# Side-chain replacements in a minibinder against a Spiribacter adenylyltransferase

The target is a probable nicotinate-nucleotide adenylyltransferase from Spiribacter.

Target sequence: MALLGGTFDPVHYGHLRPAVELLEALCLAEIRLVPGHVPPHRPQPRLDAPARAGLLDTAVAGIPGLVVDRCELDRPGPSYTVDTLEHLRRSLGDQRPLCFIMGWDAFRGLMRWHQWQRLAALAHLVVVTRGGDTQALAPALDEWMRARRVRDPAALRASPSGHVLFQAVSRLEISATGIRRCLALGYSAQGLMPDAVWHELALRGCYGYPQISRAITPGRLNPRHV

Starting minibinder: QEKLTYEDFLKYGYEGNIEEAIEDAEELGDEELAKVLEFFKKYPDMADLEEFRKVLEKAKKSGEYDDKLLELVSAVGEKMFKAKEAREKKEKQ

The predicted pose of the binder on its target:
Amino acid sequence: MALLGGTFDPVHYGHLRPAVELLEALCLAEIRLVPGHVPPHRPQPRLDAPARAGLLDTAVAGIPGLVVDRCELDRPGPSYTVDTLEHLRRSLGDQRPLCFIMGWDAFRGLMRWHQWQRLAALAHLVVVTRGGDTQALAPALDEWMRARRVRDPAALRASPSGHVLFQAVSRLEISATGIRRCLALGYSAQGLMPDAVWHELALRGCYGYPQISRAITPGRLNPRHV
Amino acid sequence: QEKLTYEDFLKYGYEGNIEEAIEDAEELGDEELAKVLEFFKKYPDMADLEEFRKVLEKAKKSGEYDDKLLELVSAVGEKMFKAKEAREKKEKQ
Repeated sequence: MALLGGTFDPVHYGHLRPAVELLEALCLAEIRLVPGHVPPHRPQPRLDAPARAGLLDTAVAGIPGLVVDRCELDRPGPSYTVDTLEHLRRSLGDQRPLCFIMGWDAFRGLMRWHQWQRLAALAHLVVVTRGGDTQALAPALDEWMRARRVRDPAALRASPSGHVLFQAVSRLEISATGIRRCLALGYSAQGLMPDAVWHELALRGCYGYPQISRAITPGRLNPRHV
Repeated sequence: QEKLTYEDFLKYGYEGNIEEAIEDAEELGDEELAKVLEFFKKYPDMADLEEFRKVLEKAKKSGEYDDKLLELVSAVGEKMFKAKEAREKKEKQ
């Protein structure tokens, strides 16, 4: 089992496509999408935690192996990654393999994370890369990584935690910020997320998406052709 | 109103998503925080106060950076890494 954390404001194919690739490449039975709390001063408009989690449920309903885990939202306030991993260890036990998925740039900064050395005691680290992500690490991180690196995904299934694996995945040029900007301007996010997610965002007028053409024009006057 | 703090940066998951933190700072109109975060993104291997101070000294001597930016980076980085050290000390007790 693996974890993929994020704000998912909103969820999109930039989250989902790499997750599907990791299920296959690592032979994982499950990846849990773990929505987190957002900073109190997020730019408006934004979705609240129940709405983000509900859209995640909609997004993964048709994708075997992806599920939503609300454990961070069920706690008051923000979570450190180490706290989320400890929580999951209590429910999974000490023997079941657990992976934490993170990006290359995040991994380069790992030593800035709260209790970063404990992360490998709780989970395997799966570092997602694009080709050419082989820049030098800080010497202490490089030594720490080299002591834990495996190249065969099978090693992640043979122990509960303690390994670092680099895995190449597709990177789509899709961002939640870009989607929110498009919706605020009245442009569609169709094709950037599952249709069911897009229809819900559009119907609810999320992120400032205008509902005027739907609310005002039964039988629709079409100001937009082609 | 309230600005993003180092505590917010750690607790809201920006530790694993510095690009999102930069985008949020820009959307809030906090250009100074966005520039500070870009500096941290450029030097992701600054993991403790000693390494941070070394990087900052090299940046000052290079003459490539605005002095006001380096003052902001210094203030944020000192606070961030001192808080990290304090937490690590407590956890060893």

All structures and binding outcomes here are computed, not measured.

## E23L and A47V

How does the E23L, A47V mutant fare against the template, the best design so far and for now the starting one?

It is predicted to fare worse and is dropped. Binder E23, in helix 2, hydrogen bonds to target T177, which a leucine side chain cannot do. Valine adds bulk where binder loop residue A47 meets target M111. The mutant cannot be placed reliably, and either replacement could be responsible.

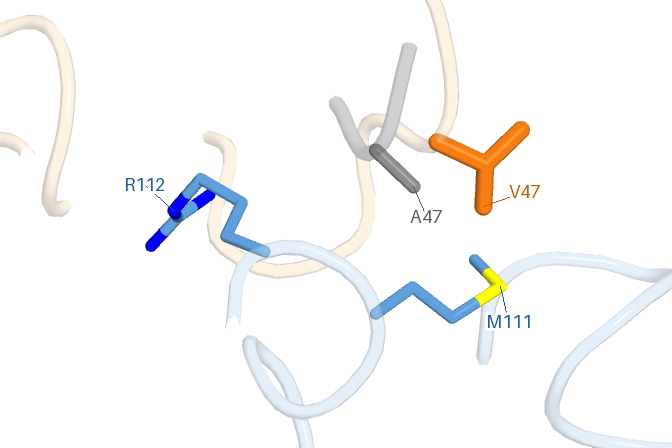
A47V laid onto the template's pose, with the old side chain gray, the new one orange and target M111 and R112 blue. Throughout, dashed lines are the polar contacts of just the one model drawn; the text follows the consensus of the predictions, so the two can differ.

## E15S

Does E15S help, hurt or make no difference?

It hurts predicted binding, so the template stays. Binder E15 reaches from a loop to hydrogen bond with target T81 and rest against W113. The mutant's pose is uncertain, but serine is probably too short to do the same.

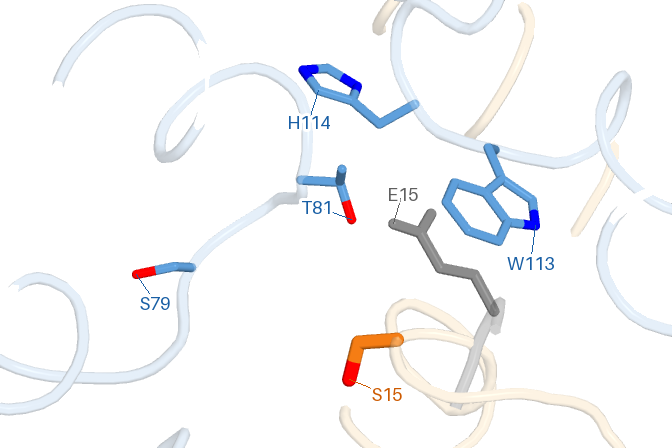
E15S laid onto the template's pose, beside target S79, T81, W113 and H114.

## Y14F and D24Y

Is it true that the Y14F, D24Y mutant is predicted to bind less tightly than the template?

No, it is predicted to bind more tightly and becomes the template. In binder helix 1, F14 lies against target P39 as tyrosine did. In helix 2, D24's salt bridges to target R42 and R46 give way to Y24 packing against target P39 and hydrogen bonding to the P40 backbone. Binder L28 loses target P43. An aromatic ring plausibly suits this proline-rich loop, though the two replacements are not separated here.

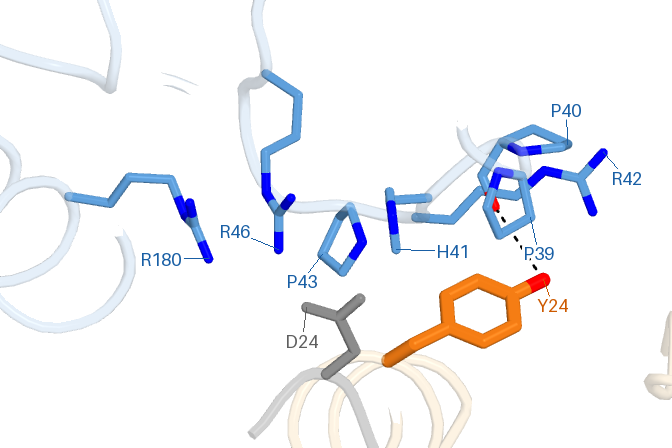
D24Y among target P39, P40, R42 and R46.

## Y12R and E23K

How does the Y12R, E23K mutant compare with the template?

Its predicted binding is far worse, and neither replacement is kept. Binder Y12, in helix 1, covers target H37, V38, P39 and P78, while binder E23 now forms salt bridges with target R46 and R180. No dependable pose emerges. Arginine may fit the largely nonpolar patch poorly, and the target's arginines may repel lysine.

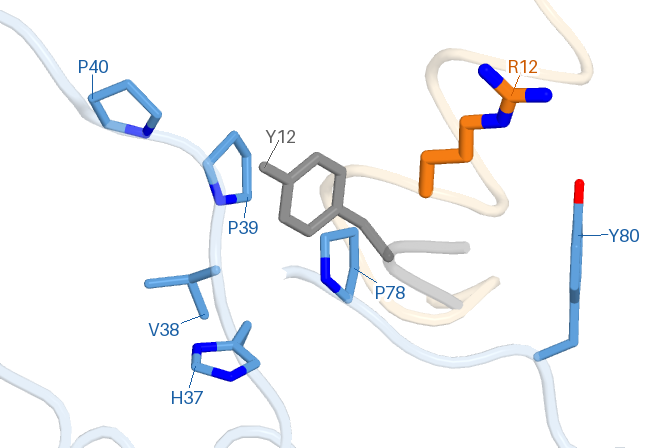
Y12R laid onto the template's pose, near target H37, V38, P39 and P78.

## E7D and E20D

Are E7D and E20D together helpful, harmful or neutral?

They are about neutral in the prediction, and the template is unchanged. Binder E7 in helix 1 only grazes target Y80, as binder E20 in helix 2 grazes target T7. The shorter aspartates keep both the charge and these faint contacts, which may explain the tolerance. Binder F14 meanwhile moves from target P39 to R112 and W113.

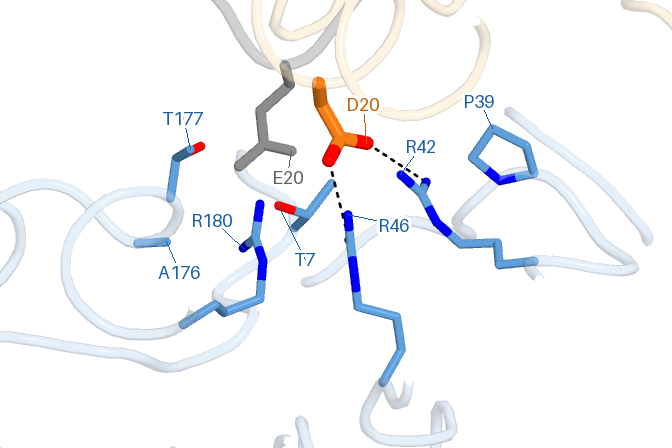
E20D with target T7, R42, R46 and R180.

## Y12F and R87W

True or false: do Y12F and R87W together weaken predicted binding?

False: they strengthen it in the model, and both enter the template. Binder F12 keeps target V38 and P39, gives up H37 and P78, and gains T7. In binder helix 5, R87 hydrogen bonds to target Y80 and H114, whereas W87 simply leans on H114.

Binder F14 also switches from target P39 to R112 and W113, and binder E15 gains target Y80. The less polar side chains may let the binder seat better, but neither can be credited alone.

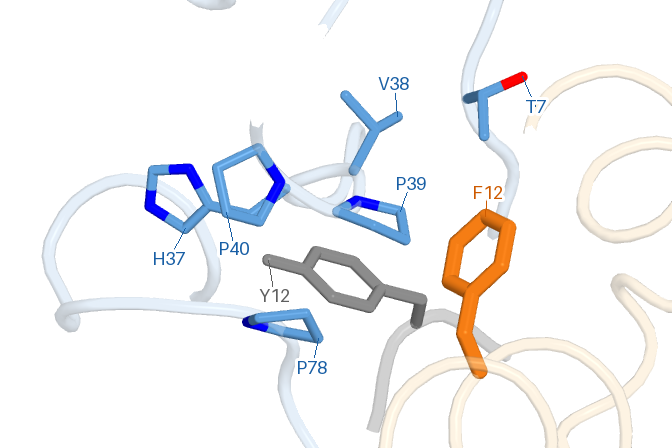
Y12F beside target T7, H37, V38, P39 and P78.

## K11F and E32K

How does the mutant with K11F and E32K fare?

It is computed to fare worse and is set aside. In binder helix 1, K11 lies along target Y80, while F11 meets P78 and S79 instead. Binder position 32, in helix 3, has no lasting target contact either way. Binder Y24 loses its hydrogen bond to target R46, which may contribute to the decline.

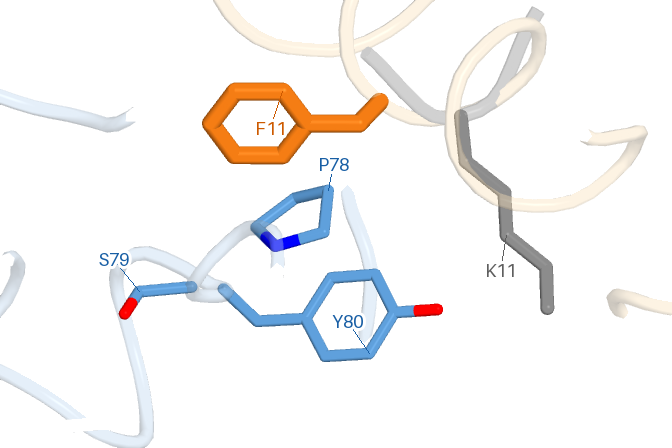
K11F next to target P78, S79 and Y80.

## E20R and A47L

Do E20R and A47L help, hurt or change little?

They hurt predicted binding greatly and are discarded. In this template, binder E20 hydrogen bonds to target T7 and pairs with R46; arginine instead touches target G6. Binder L47 still meets target M111. The pose shifts: binder F12 leaves target V38 and P39 for Y80, and binder F14 loses its backbone hydrogen bond to target W113. Charge reversal near target R46 is a likely cause, though not an isolated one.

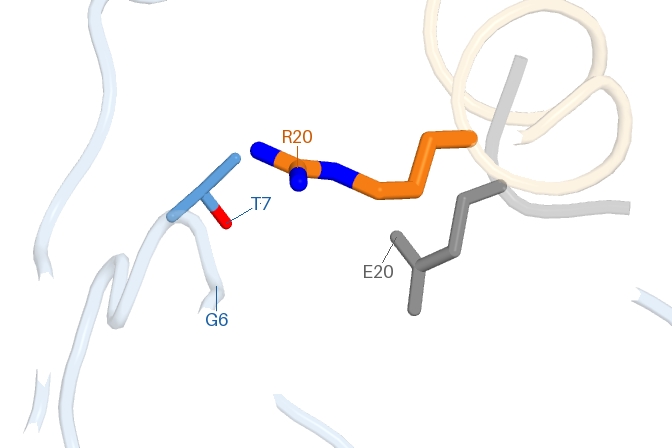
E20R near target G6 and T7, with the old binder laid onto the new pose.

## F14Y

Is it true that F14Y is expected to loosen binding?

Yes, modelled binding is far weaker, so F14 stays. Either ring rests on target R112, with a backbone hydrogen bond to W113, but binder F12 loses target V38 in the mutant. This reversal isolates a preference for phenylalanine in the current template. The contacts hardly explain why a hydroxyl costs so much.

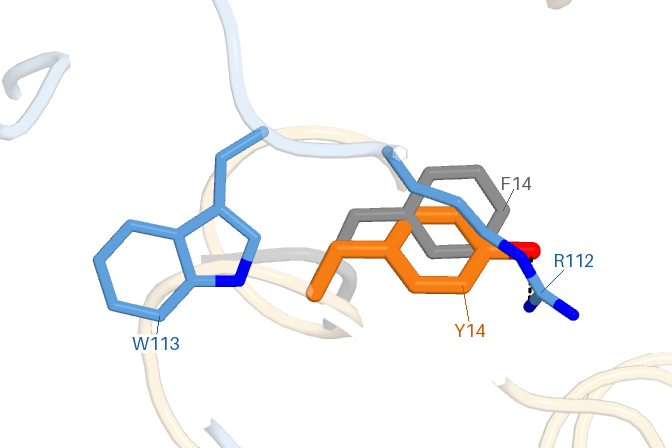
F14Y beside target R112 and W113.

## E15R and F40E

How does the E15R, F40E mutant measure up to the template?

It is predicted to do far worse and is not kept. Binder E15 nestles against target Y80 and W113, hydrogen bonding to T81 and to the backbones of T81 and H114. Arginine probably cannot stand in for this acceptor. Binder F40, in helix 3, makes a backbone hydrogen bond to target R112, and losing its ring might disturb the local fold. Without a trustworthy pose, both explanations are tentative.

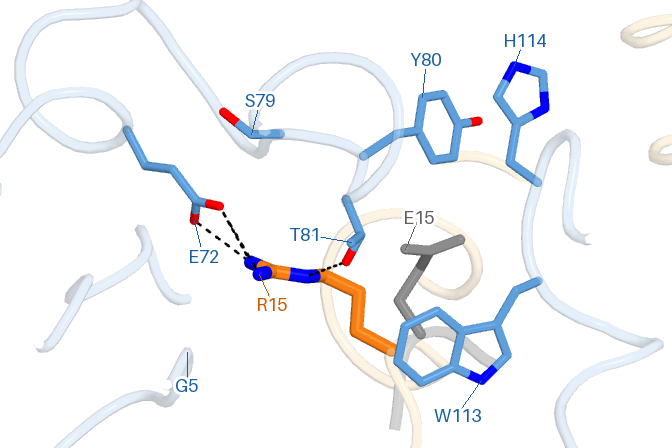
E15R among target Y80, T81, W113 and H114.

## E15D

Is E15D a help, a hindrance or neutral?

It hinders predicted binding, and E15 is retained. Aspartate keeps the same packing against target Y80 and W113 and hydrogen bonds to T81 and H114, so the contacts do not explain the loss. Together with E15S, it suggests that glutamate's reach matters and that charge alone is insufficient.

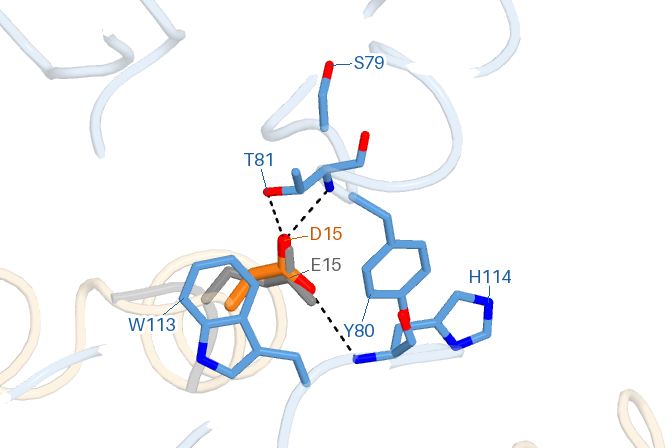
E15D with target Y80, T81, W113 and H114.

## G16R and E20M

True or false: is the G16R, E20M mutant modelled to bind less tightly?

True, its modelled binding is weaker, and the template stands. Binder loop residue G16 only brushes target A106 and W113, whereas R16 forms a salt bridge with target E72. Binder M20 gives up glutamate's hydrogen bond to target T7 and salt bridge with R46. That loss, or the loss of glycine's flexibility, may outweigh the new pairing.

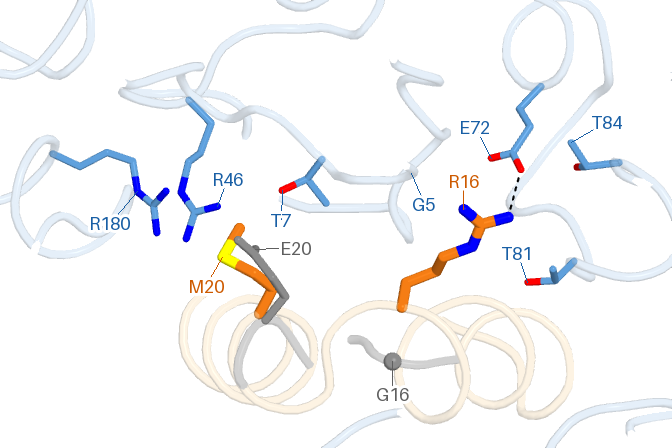
G16R and E20M with target T7, R46 and E72.

## F14Y and E20Q

How do F14Y and E20Q fare together?

They fare far worse in the prediction, and both are dropped. Glutamine removes the charge that pairs binder E20 with target R46, and tyrosine adds a hydroxyl to the binder ring beside target R112. The mutant has no reliable pose. Since F14Y alone is already very costly, the effect of E20Q remains unclear.

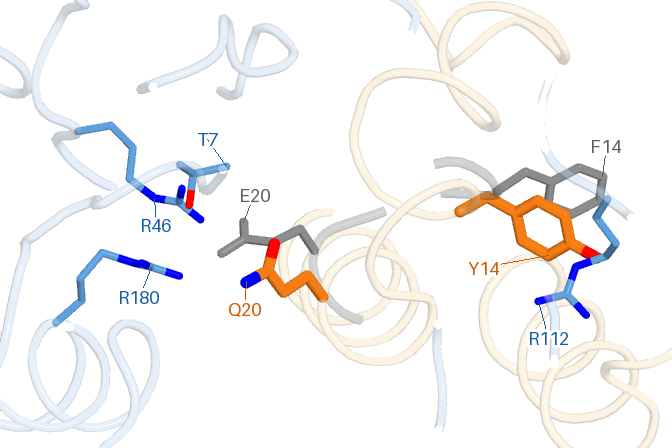
F14Y and E20Q with target T7, R46, R112 and R180.

## K11W and M46D

Do K11W and M46D help, hurt or leave things level?

They hurt computed binding severely, so the template remains. Binder K11 packs against target Y80, and binder loop residue M46 makes a backbone hydrogen bond to target R112. Tryptophan might crowd the target, or aspartate might unsettle the binder loop, but the mutant's placement is too uncertain to tell.

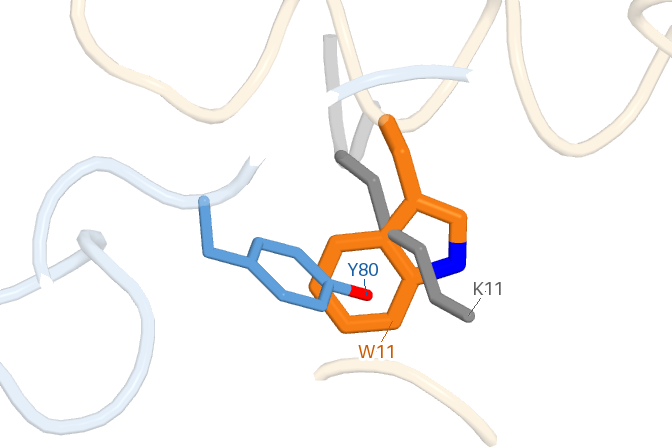
K11W beside target Y80.

## P44A

Is it true that P44A weakens predicted binding?

No, predicted binding is tighter, and P44A is carried forward. Binder loop residue P44 presses on target R108 and makes a backbone hydrogen bond to R112; alanine only skims target R108, G109 and R112. Binder Y43 also loses its backbone bond to target R112.

The gains lie elsewhere: binder D8 meets target P78, binder Y24 hydrogen bonds to target D9, and binder W87 trades target H114 for R118. Removing the rigid proline may let the rest of the interface settle.

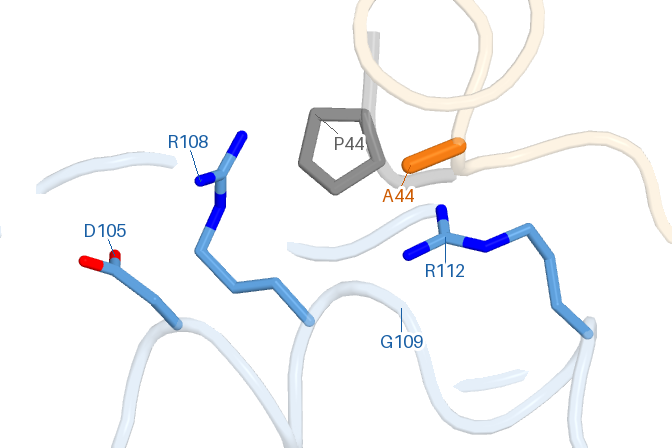
P44A near target R108, G109 and R112.

## Y12F, Y14F, D24Y, P44A and R87W

The best design overall carries these replacements and is predicted to bind far better than the start.

Final sequence: QEKLTYEDFLKFGFEGNIEEAIEYAEELGDEELAKVLEFFKKYADMADLEEFRKVLEKAKKSGEYDDKLLELVSAVGEKMFKAKEAWEKKEKQ

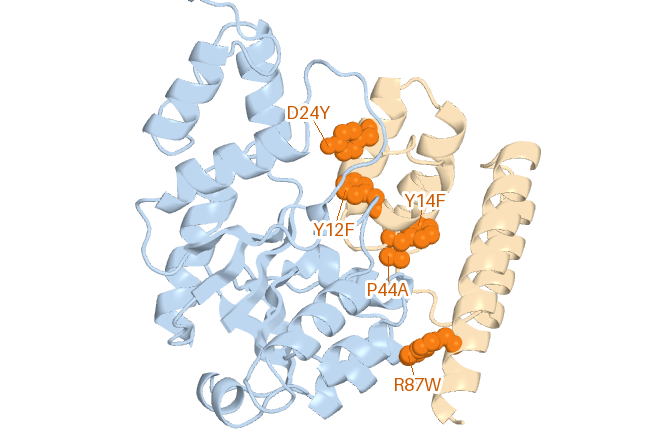
The final complex, with the target pale blue, the binder pale orange and side chains that differ from the start as orange spheres.

What does this target want from a binder?

The predictions favor aromatic side chains against the target's V38 and P39, supplied by binder F12 and Y24, with Y24 also hydrogen bonding to target D9 and R46. Beside target W113, they prefer phenylalanine over tyrosine at binder position 14 and glutamate over aspartate or serine at 15. Alanine beats proline at binder position 44, while W87 is supported only in combination with F12.

They also favor keeping binder E20, E23 and E27 acidic, facing the target's T7, R46, T177 and R180 region. On the weaker evidence of paired replacements, they argue against positive charge at binder positions 12, 15, 20 and 23, and against aromatic rings at 11.